Mutating a minibinder against a putative acetyltransferase

The starting design is a 66-residue minibinder that lies against a putative acetyltransferase from Alphaproteobacteria, using mainly one strand and its C-terminal tail. All structures and outcomes here are computed predictions, plausible but untested by experiment.

Target sequence: MIHPLIRAATTDDAHALSALIQDAVRTTNSRDYGPAIIDAICANFTRDKVIEKMSQRDVFVAASEASVLGTVSLATISPDAGRLHSMFVAPRHQGGGIGRRLVQHLERHAASKGLSQLSLSSSITARPFYAKLGYALVRFEDRPDGSTFLMSKSLL

Starting binder sequence: MEVTVIIDYPPDEELIRRIKEAARRVGRERGFKEVNFRYQVVRDERGRLKFRVTIVFLDHPTVPDF

The predicted pose of the binder on its target:
Amino acid sequence: MIHPLIRAATTDDAHALSALIQDAVRTTNSRDYGPAIIDAICANFTRDKVIEKMSQRDVFVAASEASVLGTVSLATISPDAGRLHSMFVAPRHQGGGIGRRLVQHLERHAASKGLSQLSLSSSITARPFYAKLGYALVRFEDRPDGSTFLMSKSLL
Amino acid sequence: MEVTVIIDYPPDEELIRRIKEAARRVGRERGFKEVNFRYQVVRDERGRLKFRVTIVFLDHPTVPDF
Repeated sequence: MIHPLIRAATTDDAHALSALIQDAVRTTNSRDYGPAIIDAICANFTRDKVIEKMSQRDVFVAASEASVLGTVSLATISPDAGRLHSMFVAPRHQGGGIGRRLVQHLERHAASKGLSQLSLSSSITARPFYAKLGYALVRFEDRPDGSTFLMSKSLL
Repeated sequence: MEVTVIIDYPPDEELIRRIKEAARRVGRERGFKEVNFRYQVVRDERGRLKFRVTIVFLDHPTVPDF
């Protein structure tokens, strides 16, 4: 088993990212959300949509040889705050620390840009994962098709 | 459309239930497709804890933005 390396994404990664994200959403997030919501999420991660997001965000991948095993993105929302988006790990590689490594890499990158705070929207299932990484609940969002949690962490 | 209600912290569970029930009735009566609720612990200007309930009336189901 090769340990994946974390690097910035390039547009050459777009097809692999689109496939990774949609597979993760249909495999993992389908536990929390119904088919119409899953389809709507996946429609925002076509290859072209991924390229568009890459022009607006700092995108990182966990890669091993020819495979992309995970991804995370940073959006800068103000001079001192960022939003963590699009954190996905390939279903067969979940639980091996790839997600933690991606988030920690993103946090170091955000700090190097002068950001002092990160926020994110967590699913019910992912909340313990982010809590272990030091994210605190900001607000709870009660939705008919599954609850989400706005969470944040100070980088200072 | 958003409507905010501030109540005492810790929130009375029965009060929350009544707020949600009333909001869902209003949403149906006005033709909204979905009613969502946001809960946040906040402090008032005197530093006292309050519970903010934001009622979000929507024409379409929302998609989580992870």

The binder's second strand pairs with a target strand, through backbone hydrogen bonds from binder Phe37 to target Asp142 and from binder Tyr39 to target Phe140. Between them, binder Arg38 forms a salt bridge with target Glu141 and lies near target Arg139. Lys20, on the binder's first helix, adds a salt bridge to target Asp142. In the tail, binder Val63 and Pro64 rest against a target helix, while binder Phe66 sits among target Tyr33, Ser122, Ser123 and Thr148 and makes a backbone hydrogen bond with target Ser86.

Each round mutates the binder from the baseline, the best design so far.

Round 1. Mutating glutamate 34 to tyrosine, glutamine 40 to tryptophan and aspartate 65 to threonine is predicted to weaken binding. In the baseline, the strand residues Glu34 and Gln40 touch target Pro144 and Arg139 respectively, while Asp65 in the tail only grazes the target. The variant cannot be placed reliably, so the cause is unclear, and it is dropped.

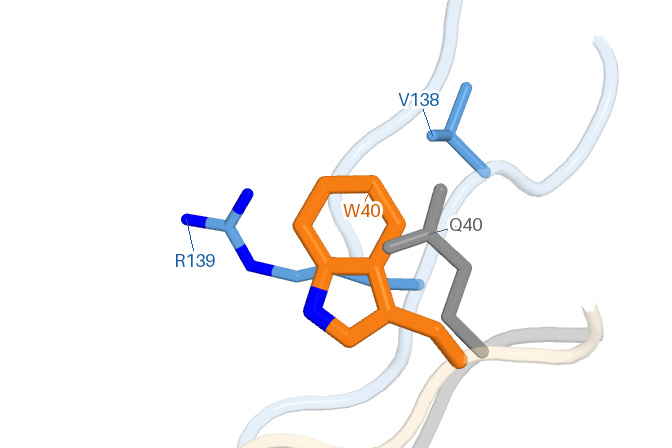
Glutamine 40 to tryptophan near target Val138 and Arg139, with the old side chain gray, the new one orange and target residues blue. Dashes in these pictures mark polar contacts in a single prediction; only those that persist from model to model count as bonds in the text.

Round 2. Valine 63 to leucine leaves predicted binding about the same. This tail residue keeps its contact with target Ala40 and trades target Ile41 for Ile37. One hydrophobic contact seems to replace another, and the baseline keeps valine.

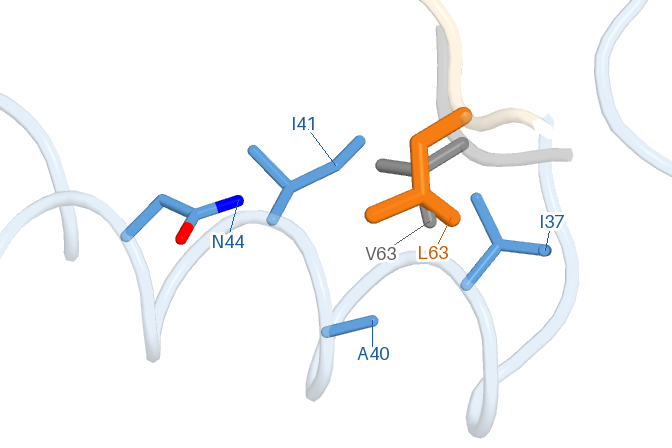
Valine 63 to leucine beside target Ile37, Ala40 and Ile41.

Round 3. Together, asparagine 36 to glutamate, arginine 38 to aspartate and aspartate 59 to threonine are predicted to strengthen binding greatly. Where Asn36 simply touches target Arg143, Glu36 adds a salt bridge. Asp38 gives up the bridge to target Glu141, now a like-charged neighbor, but pairs with both target Arg139 and Arg143. Binder Phe37 gains a backbone hydrogen bond to target Arg143, while binder Glu34, Gln40 and Thr62 lose contacts. Loop position 59 has no lasting contact either way. Matching the target's arginines with acids is the likely benefit, though no mutation is isolated. All three enter the baseline.

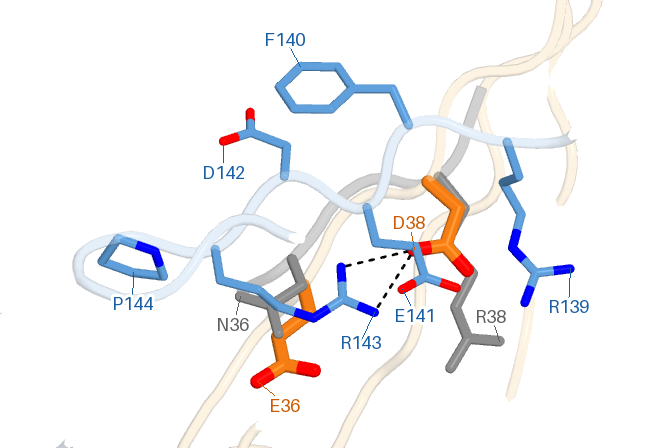
Arginine 38 to aspartate and asparagine 36 to glutamate, facing target Arg139, Glu141 and Arg143.

Round 4. Histidine 60 to lysine is expected to help, and it is carried forward. Neither side chain at this loop position holds a steady contact with the target, so the interface does not explain the gain.

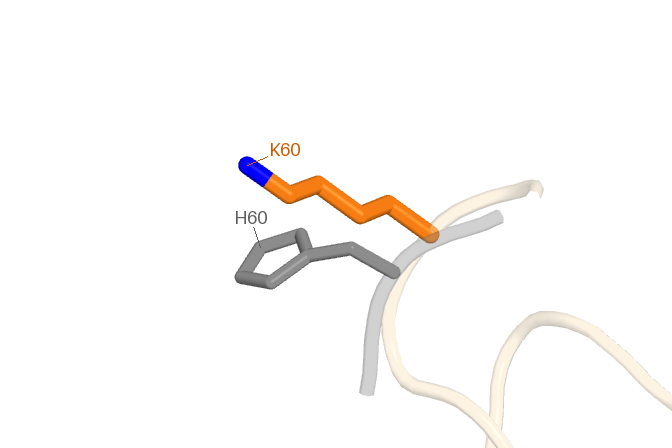
Histidine 60 to lysine, with no target residue close enough to draw.

Round 5. Changing valine 5 to leucine and phenylalanine 51 to leucine is predicted to strengthen binding. These positions, on the first and third strands, do not engage the target, and binder Tyr39 even loses its hydrogen bond to target Asp142. Better packing within the binder is possible, but only a guess. Both leucines join the baseline.

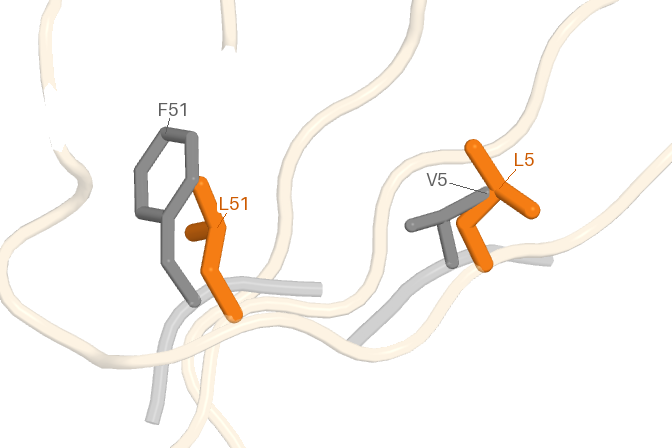
Valine 5 to leucine and phenylalanine 51 to leucine, with no target residue in range.

Round 6. Glutamine 40 to leucine is expected to hurt badly, so glutamine stays. On the pairing strand, Gln40 now touches target Val138. Leucine keeps that contact and adds target Arg139, and binder Tyr39 regains its hydrogen bond to target Asp142. These changes do not account for the loss, a reminder that more contacts need not mean a better design.

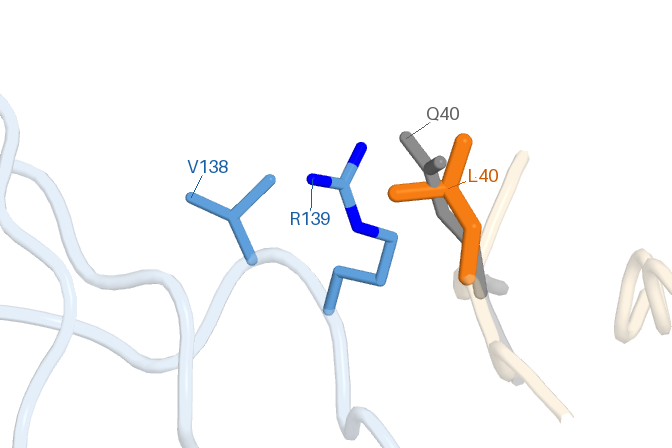
Glutamine 40 to leucine next to target Val138 and Arg139.

Round 7. The combination of glutamate 36 to glutamine, threonine 62 to tryptophan and proline 64 to methionine is predicted to weaken binding sharply. It removes the charge that pairs with target Arg143, adds bulk where Thr62 only brushes the target, and replaces a rigid proline lying against target Ile37, Ile41 and Thr148. Any of these could matter, but no dependable bound arrangement emerges to tell them apart. The baseline stands.

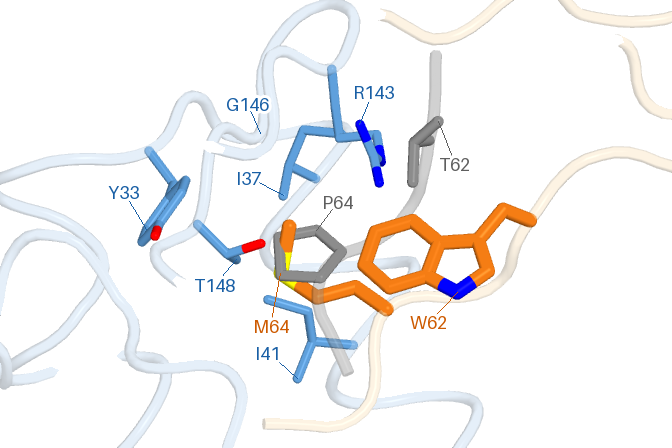
Proline 64 to methionine and threonine 62 to tryptophan near target Ile37, Ile41, Arg143 and Thr148.

Round 8. Phenylalanine 37 to lysine, with threonine 62 to phenylalanine, is expected to hurt a great deal. Lys37 keeps the strand pairing and forms a salt bridge with target Asp142, and Phe62 leans on target Arg143. However, binder Lys20 and Tyr39 lose their contacts with target Asp142, and binder Asp38 loses its bridge to target Arg143. The new side chains may compete for partners already in use. Neither is kept.

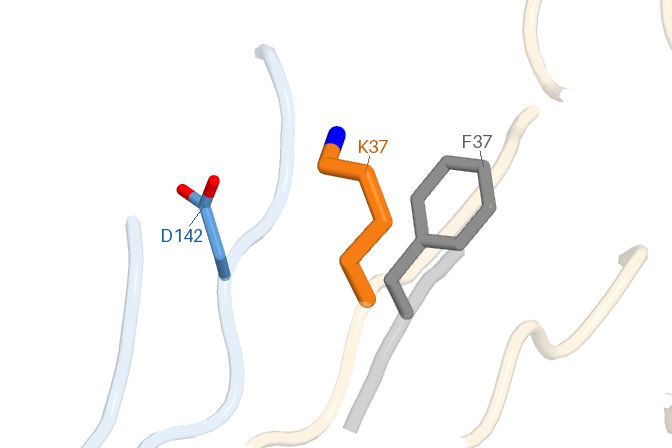
Phenylalanine 37 to lysine beside target Asp142.

Round 9. Mutating aspartate 38 to histidine, tyrosine 39 to histidine and proline 61 to lysine is predicted to weaken binding. His38 still touches target Arg139 and Glu141 but forms no salt bridges, and His39 keeps target Phe140 while letting go of Asp142. Lys61 loses the proline's faint loop contact with target Ile37. The missing charge pairs are a plausible cause, and the variant is set aside.

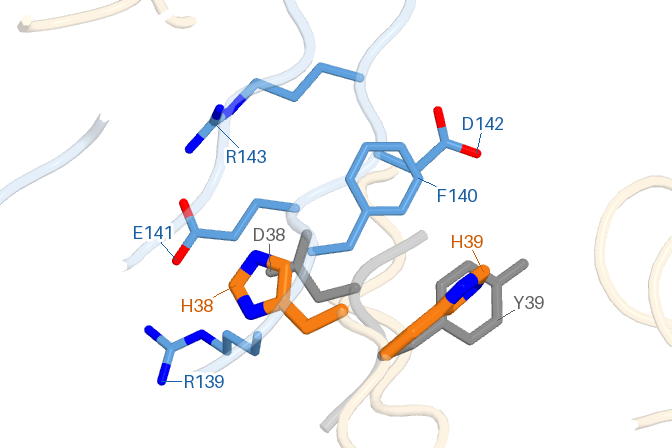
Aspartate 38 and tyrosine 39, each to histidine, along target Arg139 through Arg143.

Round 10. Proline 64 to isoleucine and phenylalanine 66 to glutamine are expected to hurt severely and are discarded. In the baseline, both tail residues touch target Ile41 and Thr148, and Phe66 also meets target Tyr33. The variant has no trustworthy placement, perhaps because a polar amide cannot replace the aromatic ring or because the tail loses the proline's stiffness.

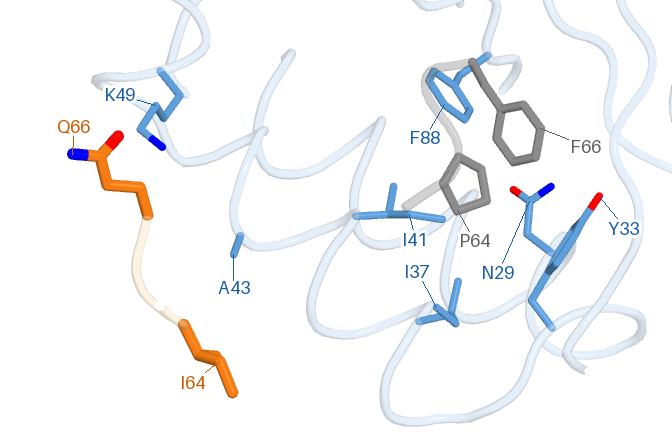
Phenylalanine 66 to glutamine and proline 64 to isoleucine, overlaid on the baseline's pose near target Tyr33, Ile37 and Ile41.

Round 11. Glutamate 36 to aspartate makes no clear difference to predicted binding. The shorter acid still forms a salt bridge with target Arg143, suggesting that exact reach matters little here. The baseline retains glutamate.

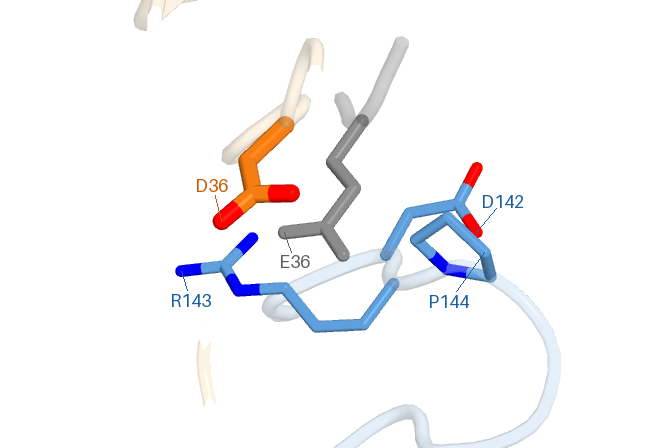
Glutamate 36 to aspartate near target Asp142, Arg143 and Pro144.

Round 12. Aspartate 38 to arginine, paired with aspartate 65 to serine, is predicted to weaken binding greatly. Asp65 only skims target His85 and Ser121, whereas Asp38 bridges target Arg139 and Arg143. Putting a positive charge back beside those arginines is the likelier culprit, though the variant's position is too uncertain to confirm it. Both aspartates remain.

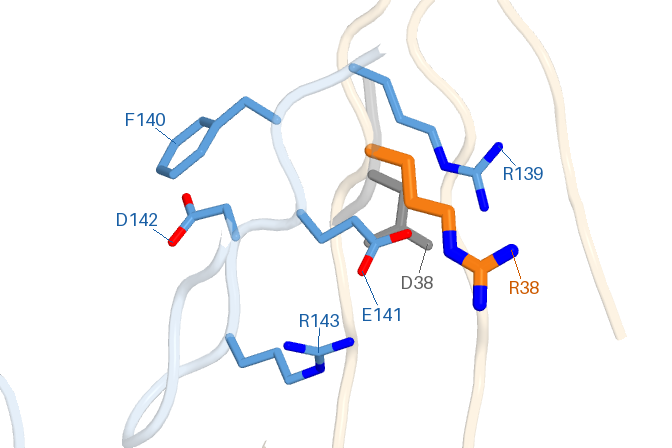
Aspartate 38 to arginine, facing target Arg139, Glu141 and Arg143.

Round 13. On its own, tyrosine 39 to glutamine is expected to hurt substantially. The tyrosine lies against target Phe140 and Asp142, and without it the binder finds no convincing seat. Glutamine could in principle make the same backbone hydrogen bond, so the ring's packing is probably what matters. Tyrosine stays.

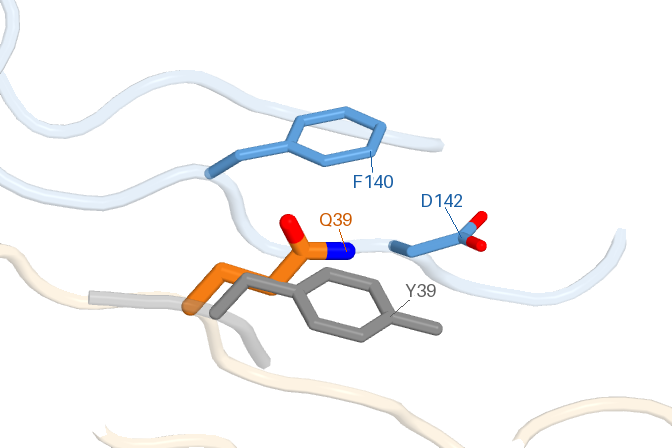
Tyrosine 39 to glutamine beside target Phe140 and Asp142.

Round 14. With glutamate 36 to alanine and tyrosine 39 to phenylalanine, predicted binding is essentially unchanged, and the baseline holds. Phe39 reproduces the tyrosine's contacts, while Ala36 touches target Arg143 without a salt bridge. Unless the two effects cancel, both the hydroxyl at 39 and the charge at 36 appear dispensable, which points toward Asp38 as the more important acid from round 3.

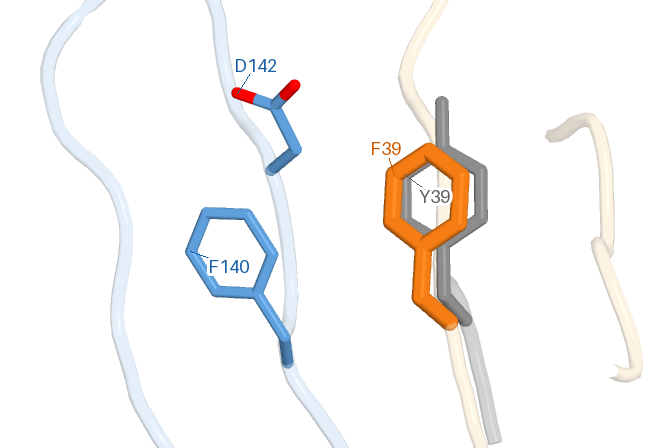
Tyrosine 39 to phenylalanine beside target Phe140 and Asp142.

Round 15. Changing phenylalanine 37 to histidine, aspartate 38 to tyrosine and tyrosine 39 to tryptophan is predicted to weaken binding markedly. The strands stay paired, and Trp39 hydrogen-bonds to target Asp142. Yet Tyr38 makes neither of the aspartate's salt bridges, and binder position 37 loses its backbone hydrogen bond to target Arg143. Added bulk seems a poor substitute for matched charge, and none of the three is adopted.

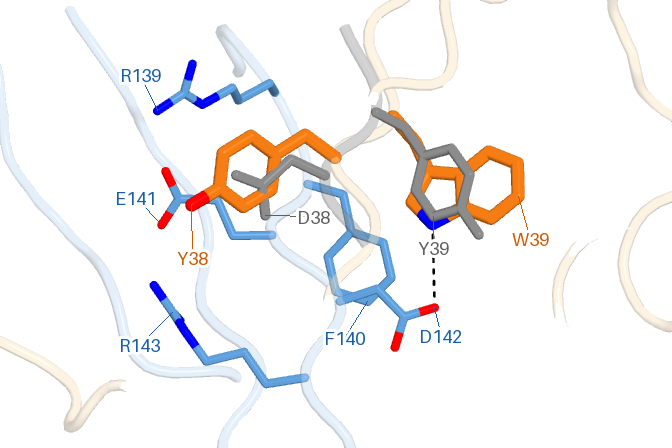
Aspartate 38 to tyrosine and tyrosine 39 to tryptophan along target Arg139 through Arg143.

Round 16. Phenylalanine 37 to arginine and phenylalanine 66 to asparagine are expected to hurt heavily, leaving the baseline as it is. No reliable complex is predicted. As in round 10, a polar amide replaces the ring next to target Tyr33, and as in round 8, a positive charge arrives opposite target Asp142. Either could be responsible.

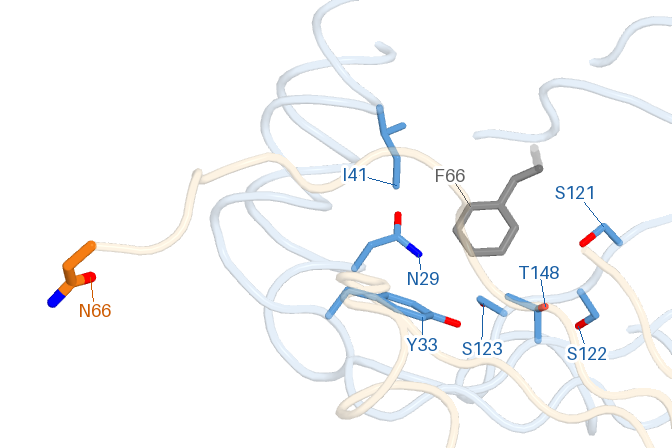
Phenylalanine 66 to asparagine, overlaid on the baseline's pose among target Tyr33, Ile41, Ser122, Ser123 and Thr148.

Round 17. Glutamate 36 to aspartate plus valine 63 to methionine is predicted to weaken binding and is not retained. Asp36 preserves the bridge to target Arg143 and is neutral alone in round 11, so suspicion falls on the methionine. It keeps target Ala40, but both it and binder Pro64 lose target Ile41, suggesting a poorer fit of tail to helix.

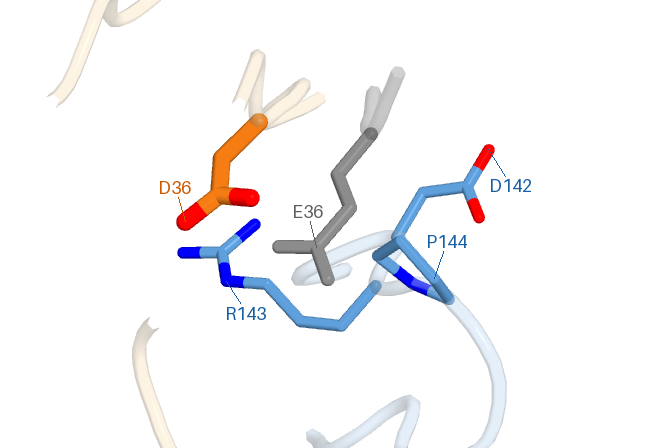
Glutamate 36 to aspartate alongside target Asp142, Arg143 and Pro144.

Round 18. Glutamate 34 to phenylalanine and phenylalanine 37 to serine are expected to help, and both enter the baseline. Position 34 has no stable target contact before or after. Ser37 keeps the backbone hydrogen bonds to target Asp142 and Arg143, which need no ring. Elsewhere, binder Gln40 picks up target Arg139 and binder Pro61 settles against target Ile37. The gain may be indirect and cannot be assigned to either mutation.

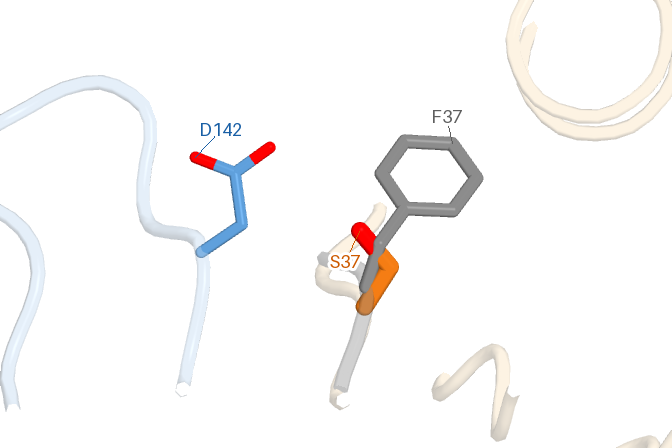
Phenylalanine 37 to serine beside target Asp142.

Round 19. Mutating aspartate 38 to serine and tyrosine 39 to tryptophan is predicted to weaken binding. Ser38 touches target Arg139 but forms no salt bridges, Trp39 keeps target Phe140 but loses Asp142, and binder Ser37 loses its hydrogen bond to target Arg143. Removing the acid again looks costly, although tryptophan may contribute. Neither mutation is kept.

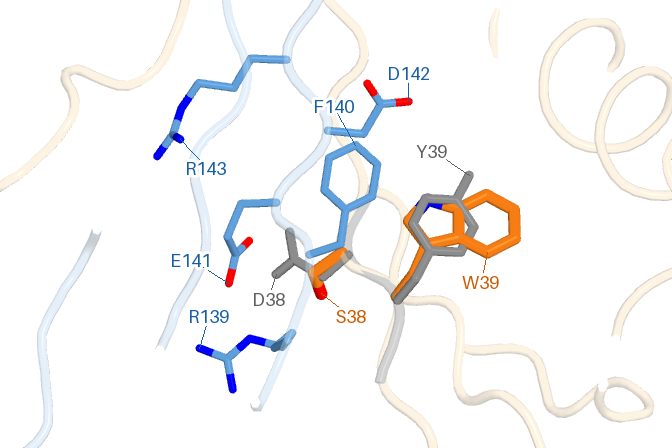
Aspartate 38 to serine and tyrosine 39 to tryptophan along target Arg139 through Arg143.

The best design overall comes from round 18 and also carries the mutations of rounds 3, 4 and 5. It is predicted to bind far better than the starting design, with a confidently modelled interface.

Final binder sequence: MEVTLIIDYPPDEELIRRIKEAARRVGRERGFKFVESDYQVVRDERGRLKLRVTIVFLTKPTVPDF

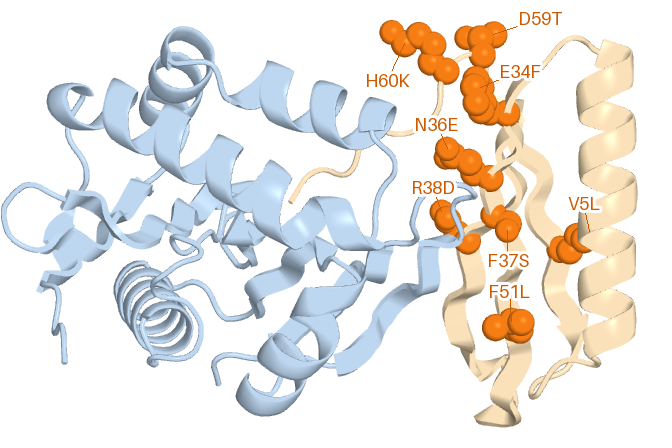
The final complex, with the target pale blue, the binder pale orange and side chains that differ from the start as orange spheres.

For this target, the predictions favor a binder strand paired with the backbone of target Phe140 and Asp142, supported by a salt bridge from binder Lys20. On that strand they favor aspartate at 38 to engage target Arg139 and Arg143, tyrosine or phenylalanine at 39 against target Phe140, and glutamine at 40. Binder position 36 appears to accept either acid or alanine, and 37 works through its backbone, so serine suffices. In the tail they favor valine or leucine at 63 and proline at 64 against the target helix, with phenylalanine at 66 beside target Tyr33.

The clearest things to avoid in the binder are glutamine at 39 and leucine at 40, each predicted to hurt greatly on its own. Combined mutations also argue, less directly, against a neutral or positive residue at 38, a positive one at 37, a bulky aromatic at 62, methionine at 63 and a polar amide at 66.